# Nanobody substitutions at the interface with a DUF7768 protein

The target was a DUF7768 domain-containing protein from Eubacteriales.

Target sequence: MLIYVAHPYNNEEKNKREVEEIIKTLVTNNPEHTFLSPIHTFGFMYDFVENYAQGINMCFNLLSICDRLILCGDWENSKGCKLEKGFAELRGIPTSIYDGGGIIN

Starting nanobody: QVQLVESGGGLVQAGGSLKVSCAASGRLSDDTNLAWFRQAPGKEREFVSGILPDGFPVYADSVKGRFTISRDNTKNTVSLQMDSLKPEDTAVYYCAARSSSSETRSGRNNFDYWGQGTQVTVSS

Predicted structure:
Amino acid sequence: MLIYVAHPYNNEEKNKREVEEIIKTLVTNNPEHTFLSPIHTFGFMYDFVENYAQGINMCFNLLSICDRLILCGDWENSKGCKLEKGFAELRGIPTSIYDGGGIIN
Amino acid sequence: QVQLVESGGGLVQAGGSLKVSCAASGRLSDDTNLAWFRQAPGKEREFVSGILPDGFPVYADSVKGRFTISRDNTKNTVSLQMDSLKPEDTAVYYCAARSSSSETRSGRNNFDYWGQGTQVTVSS
């Protein structure tokens, strides 16, 4: 499966490093799946895009081709993560919360 | 309990415009997802448009650029402005709501509430 890994960003390096450790864990435990980080894909454009809608629409285009969404970190307090979650719910993309080790079926 | 009631359906010529509205009979929380689905005869129900709790719109590719969703929390309504209508847009349009999303559960993407639908017919 292709799996979208959502995490708060706010252009903070610590968030980027947290996602890296989470994906290393996920890959170790689920070698048959592919994990995708929008932070690592589009994060360098955080200050470049002219408005928030442009940036989040690029993430939605990416999420739309994924088989699953995983919510990580303090996602409940992140506007971006909540929008990604809402998009997945509307489009019928299965969603789960990262629990620290997760075997994905 | 929440009841959803659609209105504004009707007959329109191709290229025309129509607005459908959905009124909720109870209070929806500010974090409720609202959506429009449609079902044509002999077809499965399909997603048309949704609006996220903060007002961010989502559209199916087939209606993007032609349809505009809006939400009025003071009137407890969601509306879908449908422009440049085509005969293939003919369907029963359903309003749906998913209650609070703070308790995300694995594999659960169901809508909790559905309206009875409103017929939209686009003649060629």
């Amino acid at each position: 499966m292709l799996i979208y890994v959502a995490h708060p960003y706010n252009n903070e390096e610590k968030n980027k490093r947290e996602v890296e450790e989470i994906i290393k864990t996920l890959v170790t435990n689920n070698p048959e799946h592919t994990f995708l980080s929008p932070i690592h894909t589009f994060g360098f454009m955080y200050d470049f895009v002219e408005n928030y809608a442009q940036g989040i629409n690029m993430c939605f285009n990416l999420l739309s081709i994924c088989d699953r969404l995983i919510l990580c970190g303090d996602w409940e307090n992140s506007k971006g993560c909540k929008l990604e979650k809402g998009f997945a719910e509307l489009r019928g993309i299965p969603t789960s919360i990262y629990d620290g080790g997760g075997i994905i079926n | 309990q929440v009841q959803l009631v659609e209105s504004g359906g009707g007959l329109v010529q191709a290229g025309g415009s129509l607005k459908v509205s959905c009124a909720a009979s109870g209070r929806l929380s500010d974090d409720t997802n609202l959506a429009w689905f449609r079902q044509a005869p002999g077809k499965e129900r399909e997603f048309v448009s949704g609006i996220l709790p903060d007002g961010f719109p989502v559209y199916a590719d087939s209606v993007k650029g032609r349809f505009t969703i809006s939400r009025d929390n003071t009137k407890n309504t969601v509306s879908l402005q449908m422009d440049s209508l085509k005969p293939e847009d003919t369907a029963v349009y359903y309003c749906a709501a998913r209650s609070s999303s703070s308790e995300t559960r694995s594999g659960r993407n169901n809508f909790d509430y559905w309206g009875q639908g409103t017929q939209v017919t686009v003649s060629s």

Every structure and effect described here comes from a computed prediction of the interface, and none was measured.

## The CDR loops along the target's helix and strand

The first variant combined L52W and D54W in CDR2 (numbering is sequential along each chain). L52 had packed against target L83, G86 and L90, while D54 grazed target K79 and L83. The pair was predicted to weaken binding. No reliable pose emerged, though two indole rings may have been too bulky against this helix.

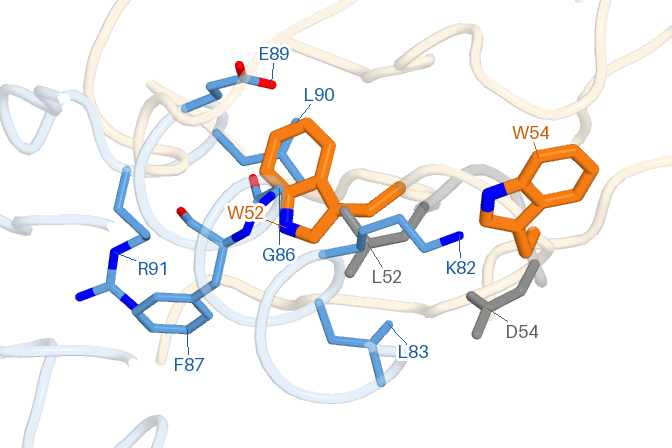
L52W and D54W overlaid on the parent pose near target L83, G86 and L90, with old side chains gray, new ones orange and target residues blue. In every panel, a dashed line is a polar contact in that particular model; the text counts only contacts that most of the models share.

In CDR3, T104I and G107I replaced two neighbors of target T95: T104 packed against it, and G107 formed a backbone hydrogen bond with it. The predicted effect was negative. The new contacts were uncertain, but a branched residue might hinder a backbone shape that glycine allows.

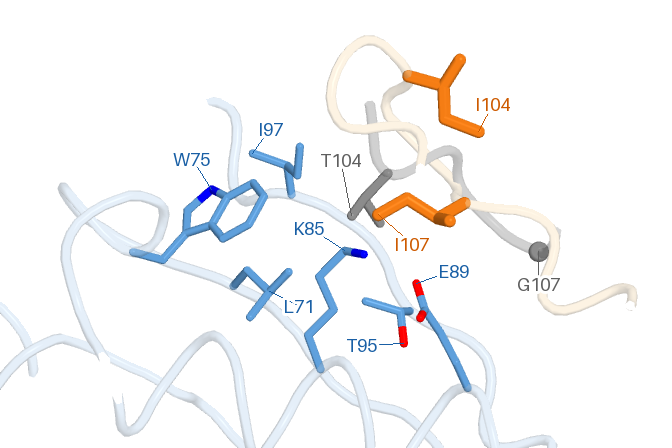
T104I and G107I overlaid on the parent pose near target T95 and I97.

N33H and L52Y altered a CDR1 hydrogen bond to target E89 and the leucine lying over target G86. The result was a predicted loss, with no dependable pose. Helical glycine leaves a shallow hollow, which may fit leucine better than tyrosine.

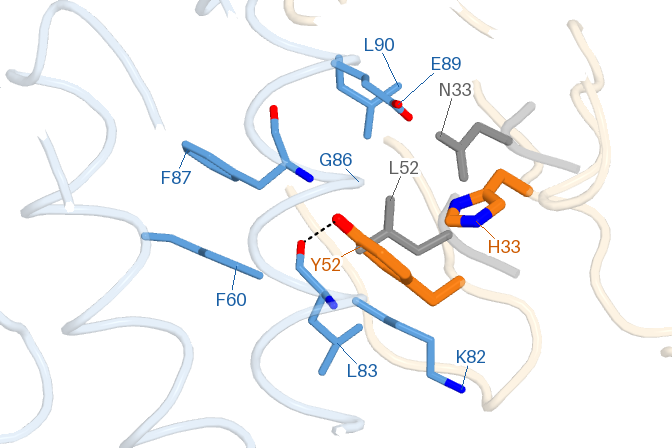
L52Y and N33H beside target L83, G86, E89 and L90.

G107A came with F111R, changing the backbone partner of target T95 and a ring resting on target L90. Predicted binding hardly moved, so the parent sequence was kept. The variant could not be placed reliably, leaving this tolerance unexplained.

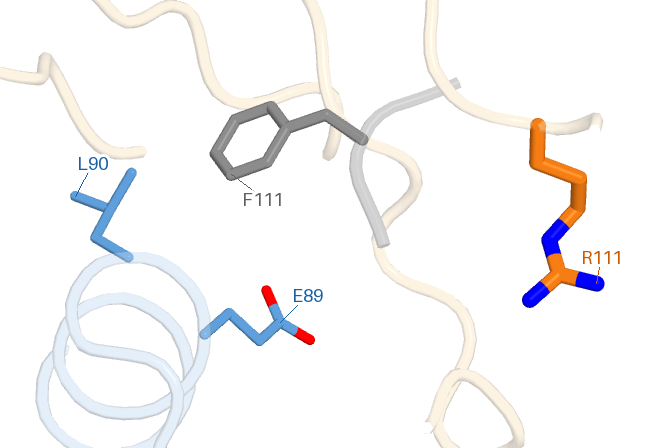
F111R overlaid on the parent pose near target E89 and L90.

On its own, F111W enlarged the ring against target L90. Its predicted effect was neutral, and it was not adopted. Tryptophan still packed on that leucine, while binder R98 lost its packing and salt bridge with target E89. The extra ring area apparently offered no net benefit.

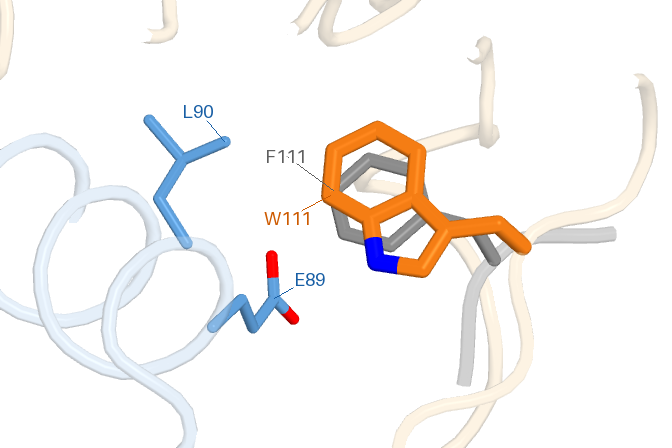
F111W beside target E89 and L90.

## Around target F87, E89 and L90

N33E and V58D put acids in place of the hydrogen-bond partner of target E89 and a valine touching target F87 and L90. Binding was predicted to weaken. The pose was uncertain, but repulsion from target E89 and the cost of burying aspartate are both plausible causes.

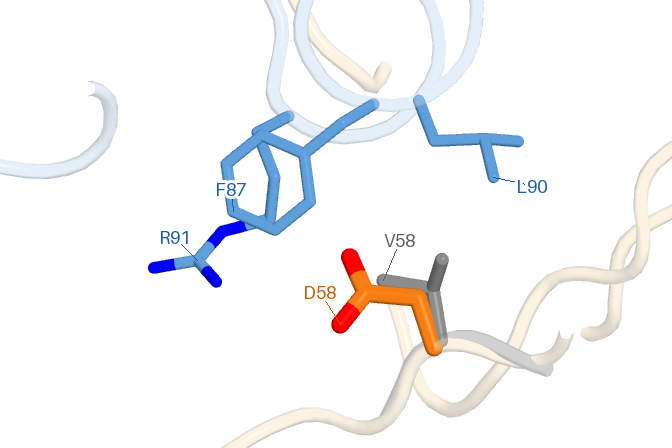
V58D overlaid on the parent pose near target F87, L90 and R91.

V58W changed the same valine, alongside T104Q at the contact with target T95. This gave a predicted loss and no trustworthy placement. Both substitutions lengthened compact, branched side chains, so crowding at either site could be responsible.

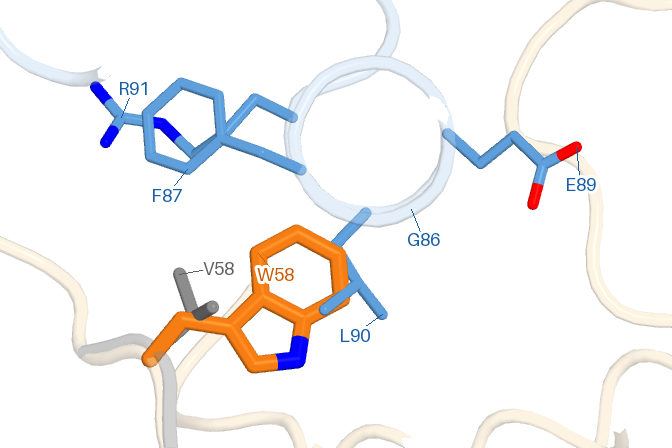
V58W overlaid on the parent pose near target F87, L90 and R91.

Next, L52D and T104S shortened the residues against the target's L83 to L90 stretch and T95, respectively. The predicted effect was negative. Contacts could not be assigned, but aspartate probably suited the nonpolar helix face poorly.

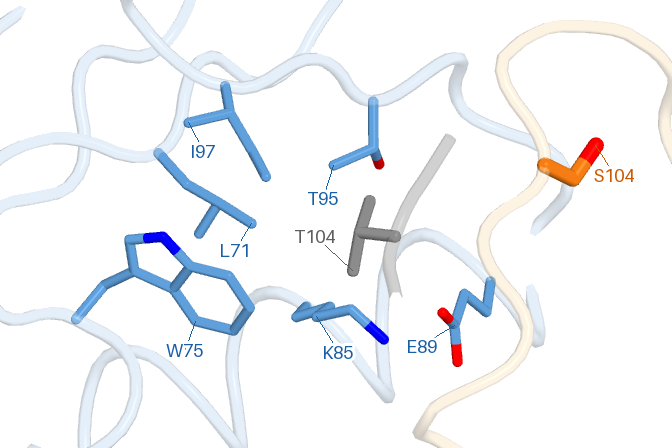
T104S overlaid on the parent pose near target K85, E89 and T95.

## The target's helices and their margins

F56S removed a ring that lay against target A53, I56, N57 and F60, while S101E changed a residue with a backbone hydrogen bond to target K85. Predicted binding stayed about level, and the parent sequence remained. No clear pose was available, but the result suggested that the ring was dispensable.

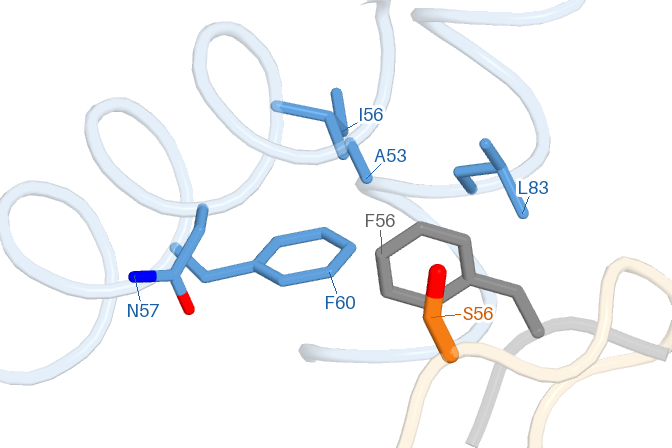
F56S beside target A53, I56, N57 and F60.

L34V, at a residue barely reaching target L90, was paired with L52P at the contact with target L83, G86 and L90. Together they were predicted to weaken binding. The geometry was unresolved, though proline could both reduce packing and distort CDR2.

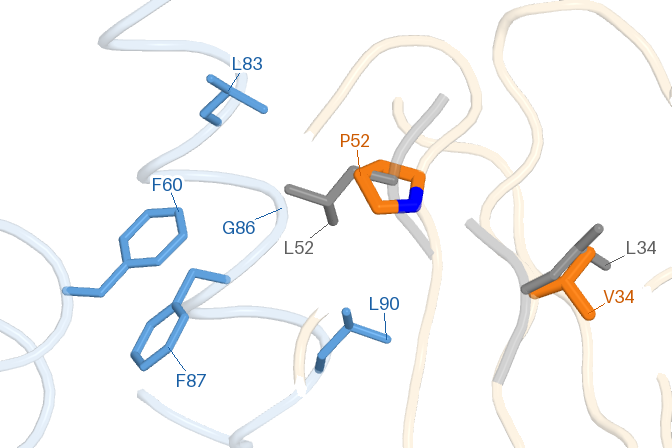
L52P and L34V overlaid on the parent pose near target L83, G86 and L90.

N33S and L52N revisited the partners of target E89 and the adjoining nonpolar patch. A predicted loss followed, without a settled pose. Asparagine is close to leucine in size, so polarity may have been the problem. Every variant replacing binder L52 had fared worse, although each carried a second substitution.

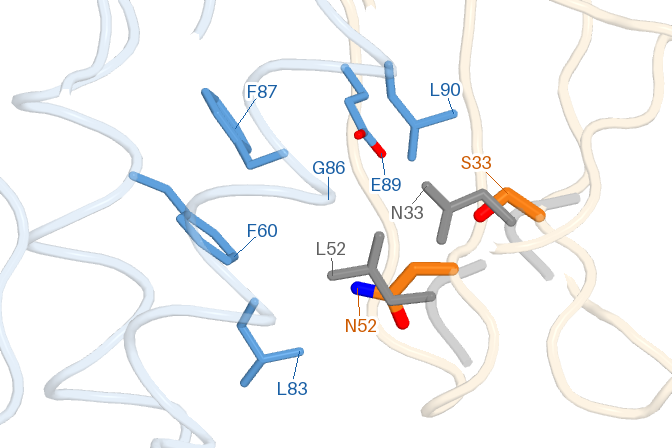
L52N and N33S beside target L83, G86, E89 and L90.

N33R and N109Y replaced asparagines that hydrogen-bonded to target E89 and the backbone of target I93, respectively. Their predicted effect was negative. Arginine could in principle pair with the glutamate, but no reliable pose supported that, and either larger side chain may have fitted badly.

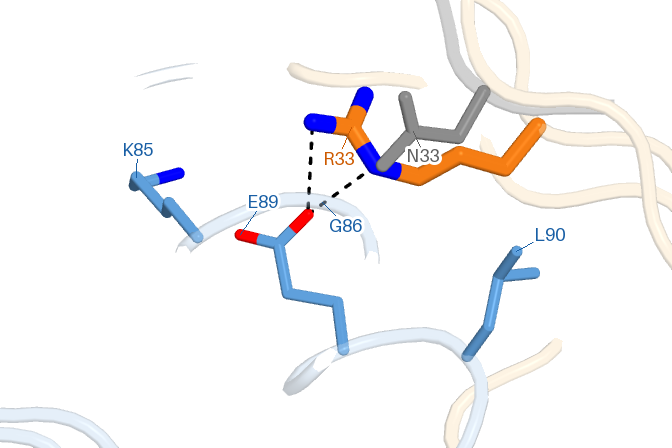
N33R beside target K85, E89 and L90.

G50E and S102D added acids at positions that only brushed target L90 and W75, respectively. The variant was predicted to weaken binding. Its placement was doubtful, but glutamate may have forced bulk and charge against the target leucine.

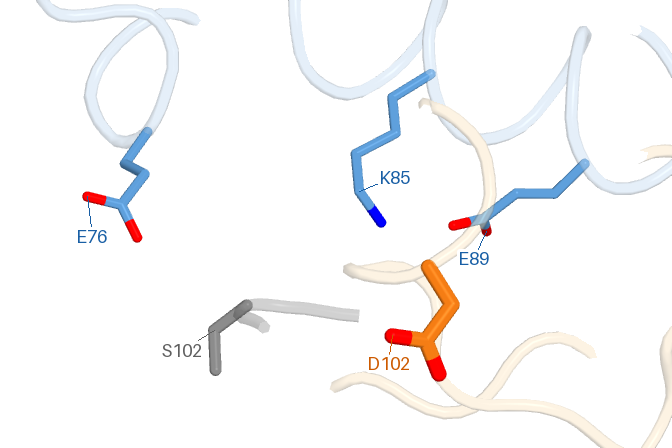
S102D overlaid on the parent pose near target E76, K85 and E89.

N33G removed the side chain bonded to target E89, and S106G changed a residue with no consistent target contact. There was neither a clear predicted gain nor a loss, and both were left behind. G33 made no stable contact, G106 grazed target E89, and binder R98 stopped packing on that glutamate. The N33 hydrogen bond therefore seemed nonessential, so the earlier losses may have reflected the incoming side chains or their companion substitutions.

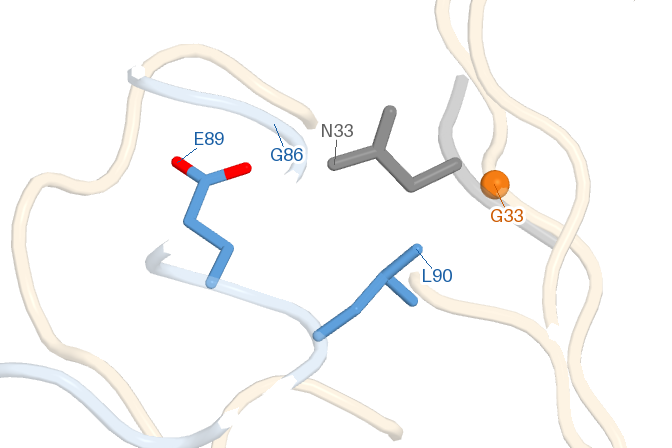
N33G beside target G86, E89 and L90.

## CDR2 near target K79, K82 and L83

F56I and S101T placed branched residues at the contact with target A53, I56, N57 and F60 and at the backbone hydrogen bond to target K85. The predicted effect was positive, and this became the parent sequence. Binder I56 now packed on target L83, while T101 had no consistent partner. Binder L52 also reached target F60, and D54 formed a salt bridge with target K79. A smaller hydrophobic residue may have let CDR2 settle closer, though neither substitution was tested alone.

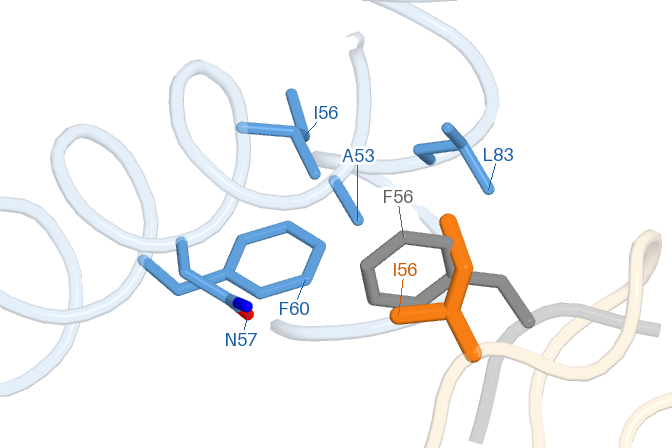
F56I beside target A53, I56, N57, F60 and L83.

On that background, P53I replaced a proline that only skimmed target L83. It produced a large predicted gain and was carried forward. I53 packed against target K79, K82 and L83. Elsewhere, binder D54 gained packing on target K79, S100 packed on target K82, and S102 made a backbone hydrogen bond to target K85, while V58 lost contact with target R91. Isoleucine probably covered the leucine and the nonpolar stems of the lysines better, and removing proline may also have freed the loop.

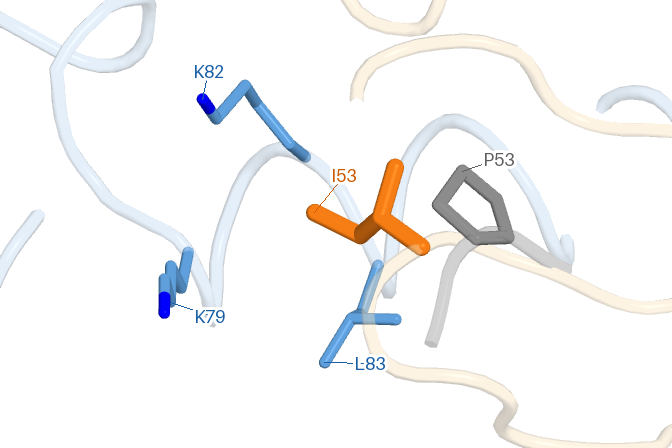
P53I beside target K79, K82 and L83.

D54E lengthened the acid that packed and formed a salt bridge with target K79, and S99H changed a residue just touching target K85. The pair was predicted to strengthen binding and was retained. E54 kept both interactions, and H99 remained marginal. Binder I56 gained packing on target I56, while binder I53 and F111 lost packing on target K79 and E89, respectively. Glutamate's reach may have eased the salt bridge geometry, but the contacts did not clearly explain the gain or show which substitution supplied it.

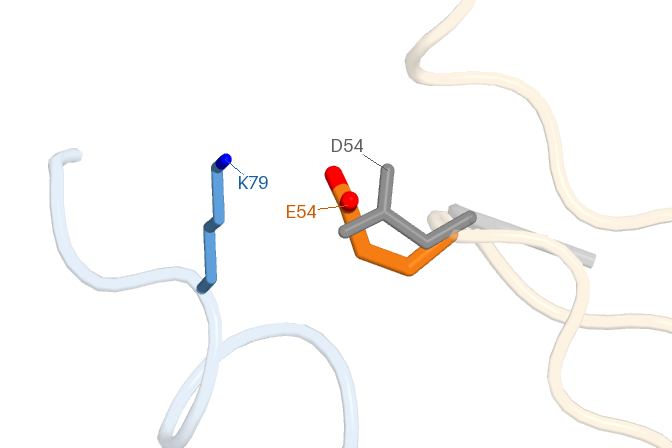
D54E beside target K79.

## The whole interface

The best design carried P53I, D54E, F56I, S99H and S101T. It showed a large predicted gain over the start, with a confidently modelled interface.

Final nanobody: QVQLVESGGGLVQAGGSLKVSCAASGRLSDDTNLAWFRQAPGKEREFVSGILIEGIPVYADSVKGRFTISRDNTKNTVSLQMDSLKPEDTAVYYCAARHSTSETRSGRNNFDYWGQGTQVTVSS

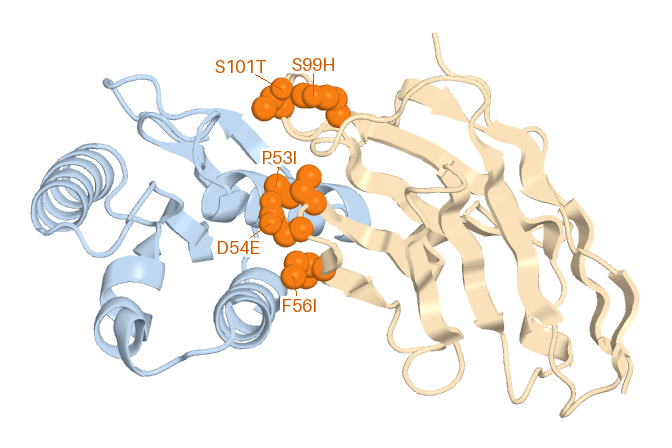
The final complex, with the target pale blue, the binder pale orange and side chains that differ from the start as orange spheres.

The predictions favored medium-sized aliphatic side chains in CDR2. Binder L52, I53, I56 and V58 together covered target F60, L83, G86, F87 and L90, with the clearest single-substitution evidence for isoleucine at position 53. The binder's aromatic F47 and F111 also packed on target L90.

Around that core, the favored design paired opposite charges: binder E54 with target K79, binder D31 with target K82, and binder R98 with target E89. Small polar CDR3 residues lined the edge, with S100 and S102 making backbone hydrogen bonds to target K85, T101 touching target E76 and K82, and T104 resting on target K85 and T95.

Although the evidence came from paired substitutions, the predictions argued against aromatic, polar or proline replacements for binder L52, aspartate or tryptophan at position 58, and replacing T104. They favored keeping acids near the target's lysines and away from its nonpolar patch around L90.